Side-chain changes in an antibody Fv modelled against a DMP19 family protein

Target, a DMP19 family protein from Methylomicrobium lacus (possibly a single domain): MADLIDTTVDKLIRRGFDPMRSPFAHKVAVMLVTAQGIIDNGGFEYLFGNPFHQETRLEDFIAVYEAVGAAKSAEAFQVALTRWREGLSDFESLDAVLWANSEANYKKLDEYIVNHESEYV

Starting Fv, heavy-chain (HC) and light-chain (LC) variable domains: VH: QVQLVQSGAEVKKPGASVKVSCKASGYTFTKDRFSWVRQAPGQGLEWMGWIDLGSGVTSYNQKLQGRVTMTTDTSTSTAYMELRSLRSDDTAVYYCARQDVSKFTYLDYWGQGTLVTVSS VL: DIVMTQSPDSLAVSLGERATINCKSSQSLALLLQGRNLLTWYQQKPGQPPKLLIYWGSTRHSGVPDRFSGSGSGTDFTLTISSLQAEDVAVYYCQSLMYTPRTFGQGTKLEIK

Folding the sequences together gives this model.
Amino acid sequence: MADLIDTTVDKLIRRGFDPMRSPFAHKVAVMLVTAQGIIDNGGFEYLFGNPFHQETRLEDFIAVYEAVGAAKSAEAFQVALTRWREGLSDFESLDAVLWANSEANYKKLDEYIVNHESEYV
Amino acid sequence: QVQLVQSGAEVKKPGASVKVSCKASGYTFTKDRFSWVRQAPGQGLEWMGWIDLGSGVTSYNQKLQGRVTMTTDTSTSTAYMELRSLRSDDTAVYYCARQDVSKFTYLDYWGQGTLVTVSS
Amino acid sequence: DIVMTQSPDSLAVSLGERATINCKSSQSLALLLQGRNLLTWYQQKPGQPPKLLIYWGSTRHSGVPDRFSGSGSGTDFTLTISSLQAEDVAVYYCQSLMYTPRTFGQGTKLEIK
């Protein structure tokens, strides 16, 4: 069977997900999967270096991790964003937080989607 | 030049443990992730897990849960994979492979492989 | 767990002809806002470790000949060798880098006809 996260995100993208205008619950699903996938494979350095972030509100990434209850990941993201805005690029310890919590973050997202199913119809 | 050199072949009895080493050279060791992949004779590739050399963070294939431990020694640029409670179906060539996380490059360099034979 | 299914299990192709290998995943490998697929292809010649060919579904690794190309997205991916050469005899594997475990396909053996 298809993963609930995968099915939900695919549906939202096909319906025209807009990172600036879409409902917050849609941002939670799409933006968390995107950020976690990027960080798991390239770290915060790759995330911030990728031009797609220029079409998003970077604070929304922090908000989506907070919304699923991923407090350690949200805090690390906030510190990383602050460092990046100051022109710094030392993300190794912050990457490690996101890597260590990746499986848990996806599980929390799955629970969030289940608990907010009316937002995804 | 990136080079991954693994420890030599091992013969083990069921119930024993094996620890395979993978020594990296030719680059800065601290931004790499090492994956362990095994291949039973005549079979395909099985991902076992990875360890990030800088942070020590690990991710394991749950099918190996409780039996595998990956560690690093940054002072010698060496990654280790230990597999415990060996069974005959653990007979395989064990590979280490590198990913440079800063460049978003997948397993671009592989060790030569280590044959582990488990027999009674 | 993501299941990666390759087809065919083996094929024989004449020198200079086109070879096509398919890989299907049980879940999407697309990294949607970035537009990249976390799907990788490897070549393994007899007695050798695997060698990286294609990453992100379609990007050739440095030093890989132009005759190798990757295509597809989401759940369906294809490795194409446009003009088979003798040194291309190998087993080819796809791998998912989306989620854990990072599963390999079962492999496709390519032989000269």
């Amino acid at each position: 069977m298809a993963d609930l996260i995968d099915t939900t995100v695919d549906k939202l993208i096909r319906r025209g997900f807009d990172p600036m205008r879409s409902p917050f619950a849609h941002k939670v699903a799409v933006m968390l999967v995107t950020a976690q996938g990027i960080i798991d494979n390239g770290g915060f350095e790759y995330l911030f270096g990728n031009p797609f972030h220029q079409e998003t509100r970077l604070e929304d990434f922090i908000a989506v991790y907070e919304a699923v209850g991923a407090a350690k990941s949200a805090e690390a993201f906030q510190v990383a964003l602050t460092r990046w805005r100051e022109g710094l690029s030392d993300f190794e310890s912050l990457d490690a937080v996101l890597w260590a919590n990746s499986e848990a973050n996806y599980k929390k997202l799955d629970e969030y989607i289940v608990n907010h199913e009316s937002e995804y119809v | 030049q990136v080079q991954l050199v693994q420890s030599g072949a091992e013969v083990k009895k069921p119930g024993a443990s094996v620890k395979v080493s993978c020594k990296a050279s030719g680059y800065t060791f601290t931004k790499d992730r090492f994956s362990w992949v095994r291949q039973a004779p005549g079979q395909g590739l099985e991902w076992m897990g990875w360890i990030d050399l800088g942070s020590g963070v690990t991710s394991y294939n749950q099918k190996l849960q409780g039996r595998v431990t990956m560690t690093t020694d940054t002072s010698t640029s060496t990654a280790y994979m230990e597999l415990r409670s060996l069974r005959s179906d653990d007979t395989a060539v064990y590979y280490c492979a590198r990913q440079d996380v800063s460049k978003f490059t997948y397993l671009d360099y592989w060790g030569q492989g280590t044959l582990v034979t488990v027999s009674s | 767990d993501i299941v990666m299914t390759q087809s065919p299990d083996s094929l024989a192709v004449s020198l200079g002809e086109r070879a096509t290998i398919n890989c299907k995943s049980s879940q999407s490998l697309a990294l949607l806002l970035q537009g990249r697929n976390l799907l990788t292809w490897y070549q393994q010649k007899p007695g050798q470790p695997p060698k990286l060919l294609i990453y992100w579904g379609s990007t050739r690794h440095s030093g890989v000949p132009d005759r190798f190309s990757g295509s597809g997205s989401g759940t369906d991916f294809t490795l194409t060798i446009s003009s088979l050469q003798a040194e291309d005899v190998a087993v080819y594997y796809c791998q998912s880098l989306m989620y854990t475990p990072r599963t390999f396909g079962q492999g496709t053996k390519l032989e000269i006809k």

Numbering is sequential along each chain. Binder residues carry HC or LC, and unprefixed residues belong to the target. The site was largely helical, with adjoining loops. At the start, CDR-L1 covered a mostly nonpolar patch including I13, F17, V30, I38 and F52, CDR-H2 lay over A96, W99 and A100, and CDR-H3 met N41, G42 and Y46.

All structures and binding effects are model predictions, and experiments might show otherwise. Each mutant was built on the baseline, the best design up to that point, and its changes were carried forward only where stated.

HC D52->L, compared with the starting baseline, produced far looser predicted binding. The aspartate, in CDR-H2, had rested against W99, close to the like charge of E92. Leucine might seem a better neighbour for both, yet the mutant could not be placed reliably. The aspartate may help shape its loop.

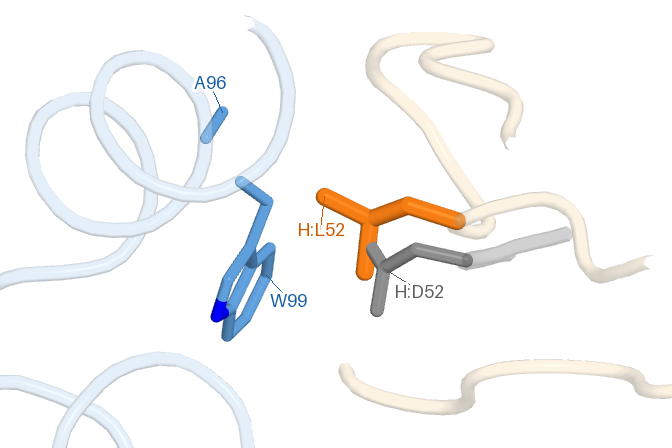
HC D52->L near A96 and W99, with the old side chain gray, the new one orange and target residues blue. The close-ups each come from a single predicted structure, whose polar contacts are dashed; only those that persist from model to model count as bonds in the text.

As a result of HC S55->G + HC F104->W + LC Q27->E, much predicted affinity was lost. HC F104 had lain against N41, G42 and Y46, while HC S55 only grazed E92, A96 and W99, and LC Q27 grazed D3 and D6. No dependable complex emerged. A crowded tryptophan or a glutamate beside two aspartates could be responsible, but the changes were not separated.

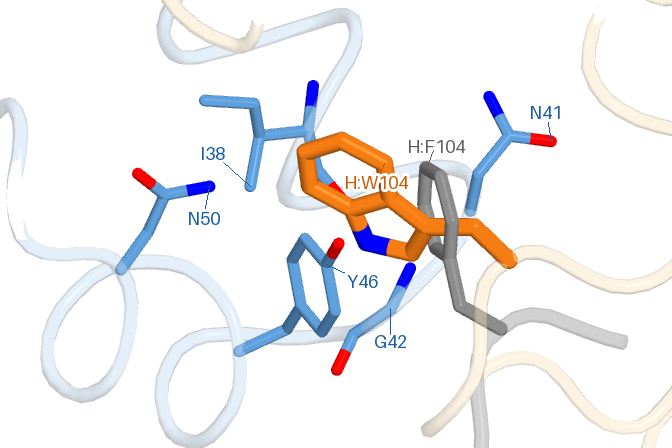
HC F104->W, laid onto the earlier pose, near N41, G42 and Y46.

The binder with HC V101->T + LC L32->F + LC R102->I was a far weaker predicted hit than the baseline. HC V101 had contacted G42 and W99, LC L32 had met V9 and I13, and LC R102 had brushed D40 and N41. The changes put a hydroxyl into a nonpolar contact, added a ring and removed a charge. With the binding mode uncertain, none could be singled out.

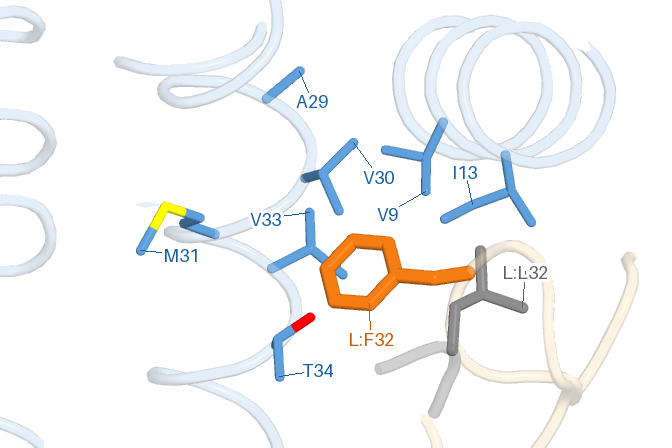
LC L32->F, laid onto the earlier pose, near V9, I13, V30 and T34.

HC G54->L + LC L31->F + LC Y99->H produced much looser modelled binding than the baseline. HC G54 had sat at the edge of E92, LC L31 against T34, G37 and I38, and LC Y99 against Y106. The mutant found no convincing placement. Added bulk at either of the first two positions, or a smaller, more polar ring at the third, may have spoiled the fit.

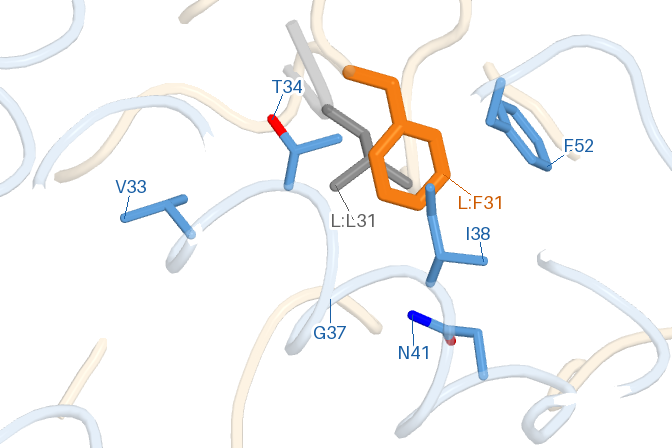
LC L31->F near T34, G37 and I38.

With LC L38->F, predicted affinity was lost. This CDR-L1 leucine had made only slight contact with N41, and the mutant's pose was unreliable, perhaps because there was little room for a rigid ring.

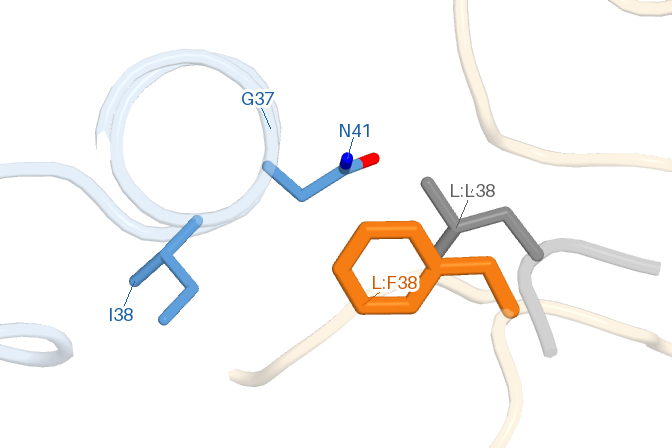
LC L38->F near G37, I38 and N41.

The HC T30->K mutant was a stronger predicted hit and became the baseline. The threonine, in CDR-H1, had skimmed E92, whereas the lysine made no lasting target contact, and a hydrogen bond from HC Q99 to the N41 backbone disappeared. The contacts did not explain the gain, although longer-range attraction to this acidic region was possible.

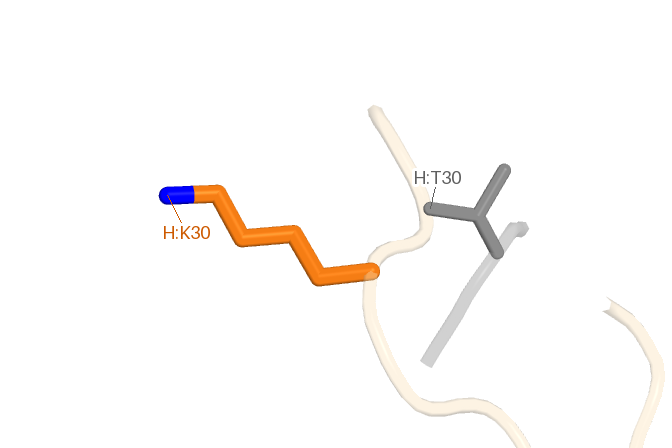
HC T30->K, with no target residue close enough to be drawn.

HC K31->R + HC F104->G + LC L32->F produced tighter predicted binding, and all three changes entered the baseline. HC K31 had formed salt bridges with E45 and D95, and the arginine kept the one to D95 while leaning on E92. Glycine gave up most of the contact that HC F104 had made. LC F32 extended the leucine's contact with I13 to F17 and Q54, and LC L33 reached M31. Fuller coverage of the nonpolar patch may have helped, but LC L32->F had also appeared in a much poorer mutant and was never tested alone.

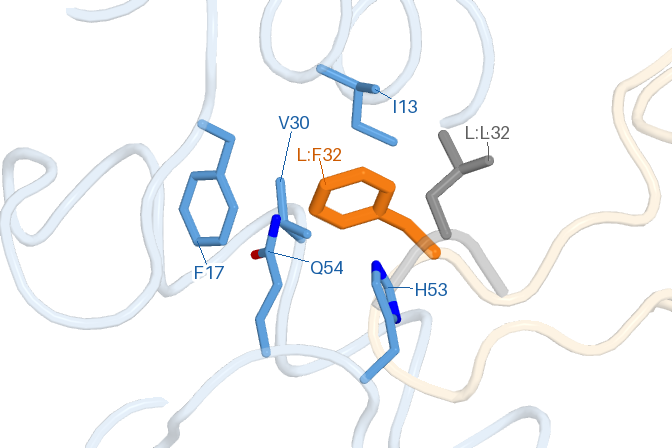
LC L32->F near I13, F17, V30 and Q54.

As a result of HC G104->S, predicted affinity was gained, and the serine was carried forward. Both residues made only marginal contact with N41, G42 and Y46, so the benefit may have come from a less flexible CDR-H3 backbone.

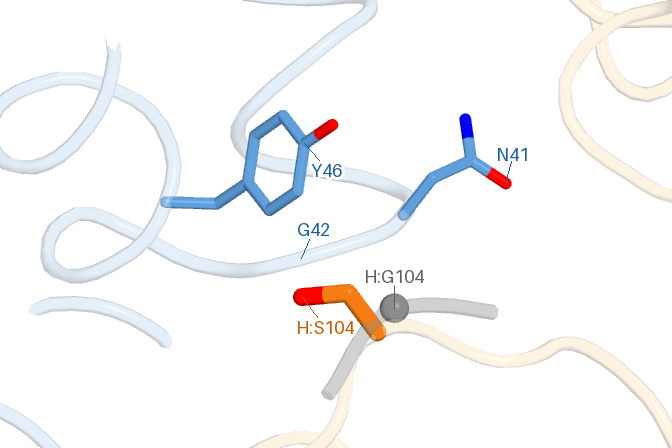
HC G104->S near N41, G42 and Y46.

The binder with HC R33->Y + HC S104->G + LC R36->K was a much weaker predicted hit, with no trustworthy bound structure. HC R33 had hydrogen-bonded to the D40 backbone and lain against W99, and LC R36 had hydrogen-bonded to Y46. Tyrosine would be unlikely to reproduce the arginine's reach and bonding geometry, but the mutant also undid the favorable serine, so the cause remained open.

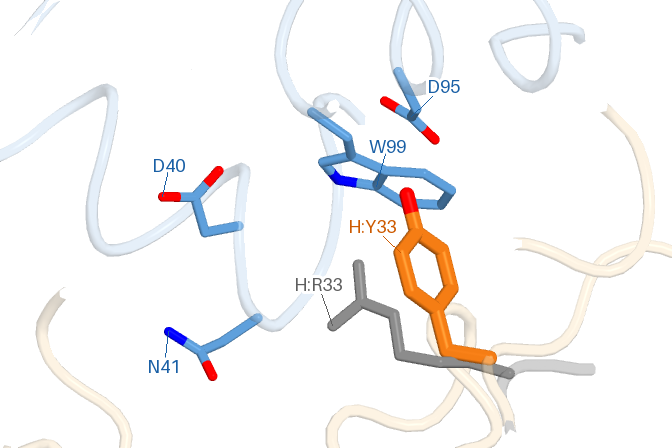
HC R33->Y, laid onto the earlier pose, near D40, N41 and W99.

LC R102->H, compared with the baseline, produced far looser predicted binding. By this stage the CDR-L3 arginine hydrogen-bonded to N41 and the D40 backbone. The shorter histidine only brushed N41, and LC L33 lost its contacts with P19 and M31 and its backbone bond to H53. Long-reaching hydrogen bonds here apparently helped seat the whole light chain.

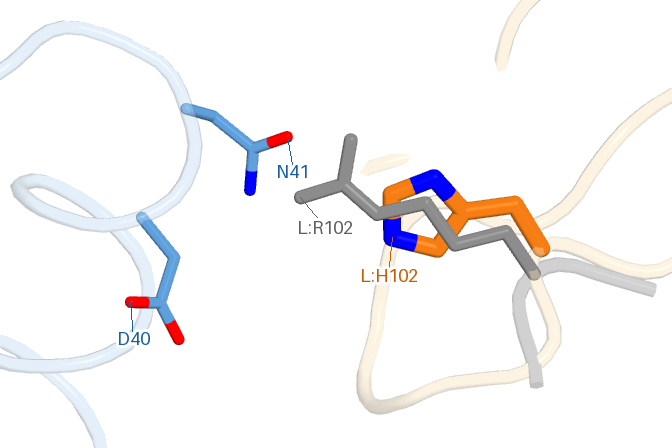
LC R102->H near D40 and N41.

With the reversion HC K30->T, predicted affinity fell sharply. Neither residue contacted the target consistently, but CDR-L1 rearranged. LC L31 left G37 and LC L33 left M31 and T34, while LC F32 gained P19 and T34 and LC Q34 gained a hydrogen bond to N50. Lysine was thus preferred in both directions, presumably through an indirect effect.

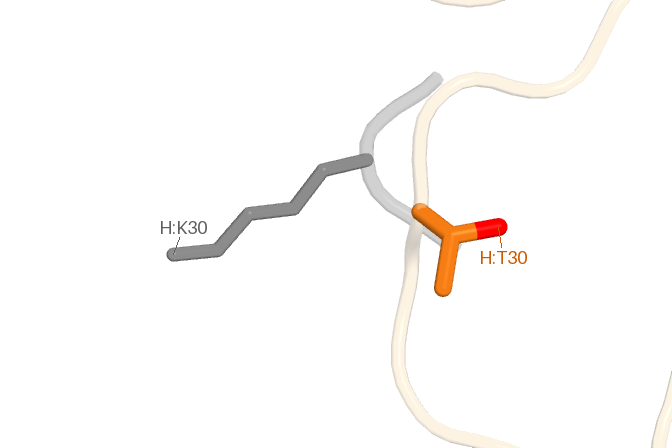
HC K30->T, with no target residue near enough to appear.

The HC R31->K + LC F32->L + LC R36->P mutant was a far weaker predicted hit than the baseline. The salt bridge from HC position 31 moved from D95 to E92, and LC L32 met F17, T34 and F52 where the ring had met I13, F17 and V30. Proline nestled against I38, Y46 and F52 but could not donate the hydrogen bond to Y46. The pose shifted, drawing HC V57 off A96. New contacts, including those of LC Y99 with D6, evidently did not compensate.

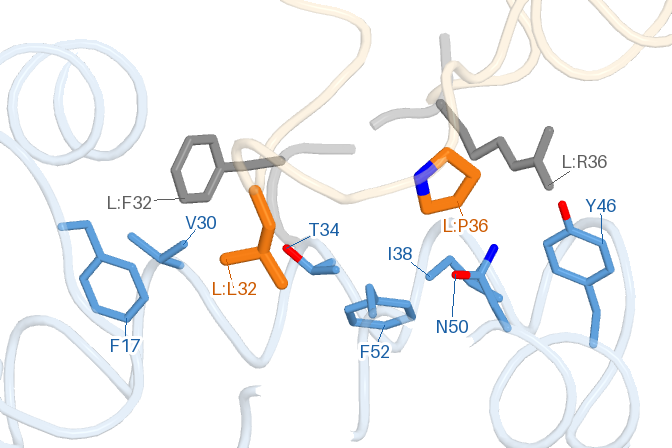
LC F32->L + LC R36->P near F17, T34, I38, Y46 and F52.

HC S104->F produced predicted binding roughly equivalent to the baseline, and serine was retained. The ring restored close contact with N41, G42 and Y46, but HC Q99 lost its hydrogen bond to the N41 backbone, LC L31 left I38 and LC L33 left F61. The local gain appeared to be offset elsewhere.

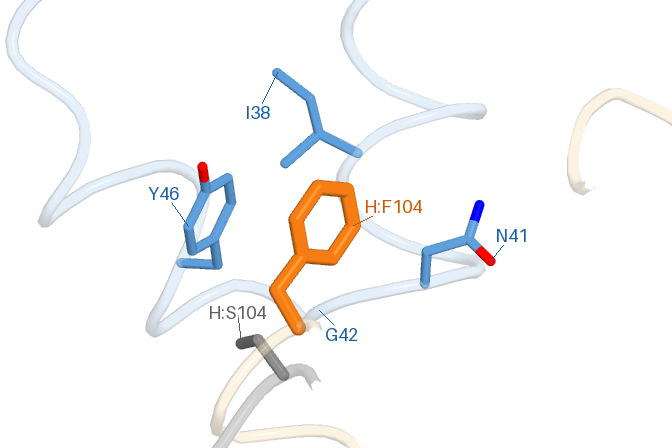
HC S104->F near I38, N41, G42 and Y46.

As a result of HC R33->Y + HC V101->L + HC S104->N, much predicted affinity was lost. The binder's position could not be established. Besides removing the arginine bonded to D40, the mutant enlarged the valine beside G42 and W99 and the serine beside Y46, any of which could have disturbed the fit.

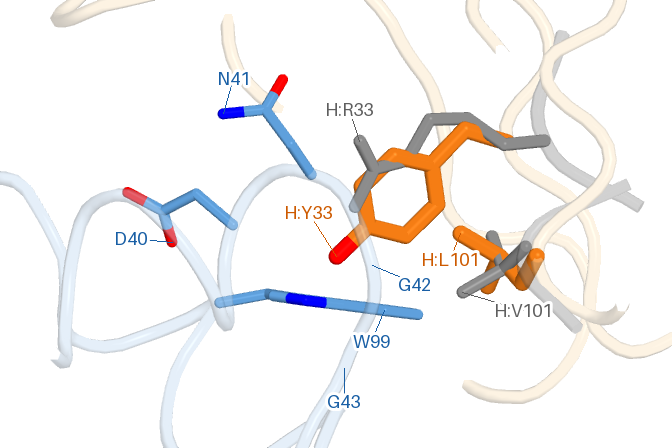
HC R33->Y + HC V101->L, laid onto the earlier pose, near D40, G42 and W99.

The binder with HC R33->L was a far weaker predicted hit and had no well-defined pose. Leucine could in principle contact W99, but its side chain cannot hydrogen-bond to the D40 backbone. This single change suggested that losing the arginine was enough to account for the poor results of both tyrosine mutants.

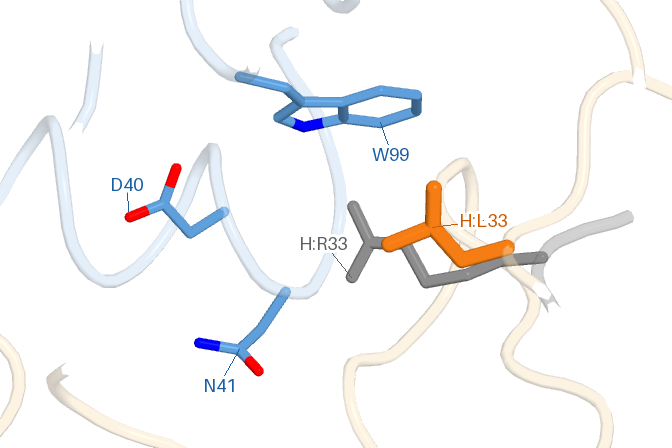
HC R33->L, laid onto the earlier pose, near D40, N41 and W99.

LC L31->I produced much looser modelled binding than the baseline. Leucine had fitted against G37 and I38, whereas isoleucine met T34 and I38. LC F32 exchanged I13 for P19, and LC L33 lost P19 and M31. Branching closer to the backbone probably displaced the loop, despite the unchanged size and similar hydrophobicity.

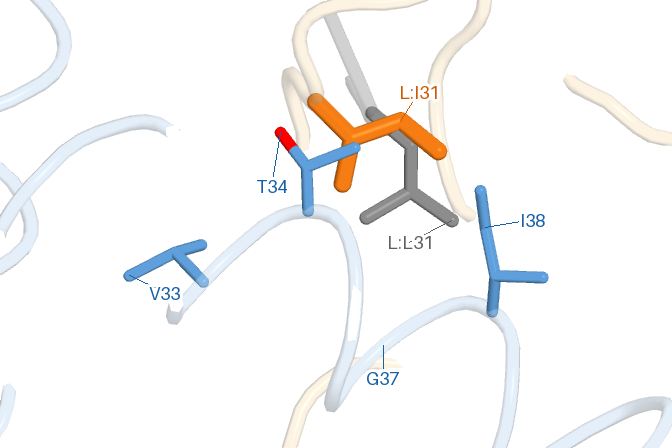
LC L31->I near V33, T34, G37 and I38.

With LC A30->L + LC Q34->I + LC R36->K, predicted affinity was gained, and the mutant became the baseline. Neither residue at LC position 30 engaged the target steadily. LC I34 gave up the glutamine's hydrogen bonds with L47, N50 and H53 and settled against I38, N50 and F52. LC K36 preserved the bond to Y46, and LC W56 gained contact with N41. A nonpolar side chain may suit the surface at I38 and F52, although no change was isolated.

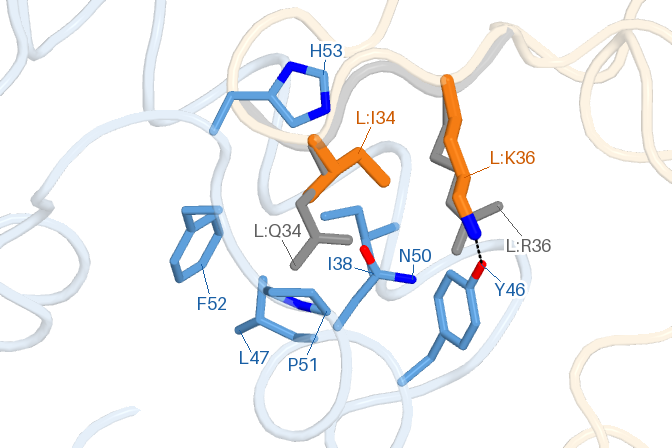
LC Q34->I + LC R36->K near I38, Y46, N50 and F52.

This mutant was the best design overall, with a confidently modelled interface and far stronger predicted binding than the start. It carried HC T30->K + HC K31->R + HC F104->S + LC A30->L + LC L32->F + LC Q34->I + LC R36->K.

Final sequence: VH: QVQLVQSGAEVKKPGASVKVSCKASGYTFKRDRFSWVRQAPGQGLEWMGWIDLGSGVTSYNQKLQGRVTMTTDTSTSTAYMELRSLRSDDTAVYYCARQDVSKSTYLDYWGQGTLVTVSS VL: DIVMTQSPDSLAVSLGERATINCKSSQSLLLFLIGKNLLTWYQQKPGQPPKLLIYWGSTRHSGVPDRFSGSGSGTDFTLTISSLQAEDVAVYYCQSLMYTPRTFGQGTKLEIK

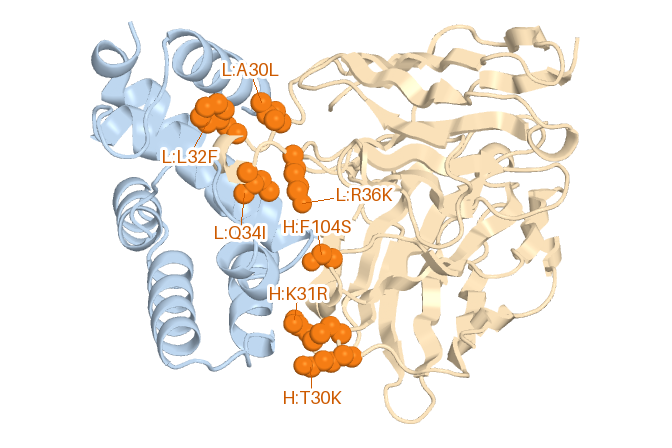
The whole final complex, with the target pale blue, the binder pale orange and side chains that differ from the start as orange spheres.

Overall, the predictions favored a nonpolar CDR-L1 beside firm polar anchors. LC L31 fitted against T34, G37 and I38, while LC F32, LC L33 and LC I34 covered the patch running from I13 and F17 to F52 and F61. Among the anchors, single changes supported HC R33 and LC R102, both bonded to the D40 backbone. The favored designs also kept a hydrogen-bond donor for Y46 at LC position 36, a basic residue facing D95 at HC position 31, and HC W50, HC V57 and HC V101 around W99. Lysine was preferred at HC position 30 despite lacking direct contact, and serine or phenylalanine served about equally at HC position 104.

The predictions disfavored shortening the D40-bound arginines, isoleucine at LC position 31, phenylalanine at LC position 38, and leucine in place of HC D52, even with E92 nearby.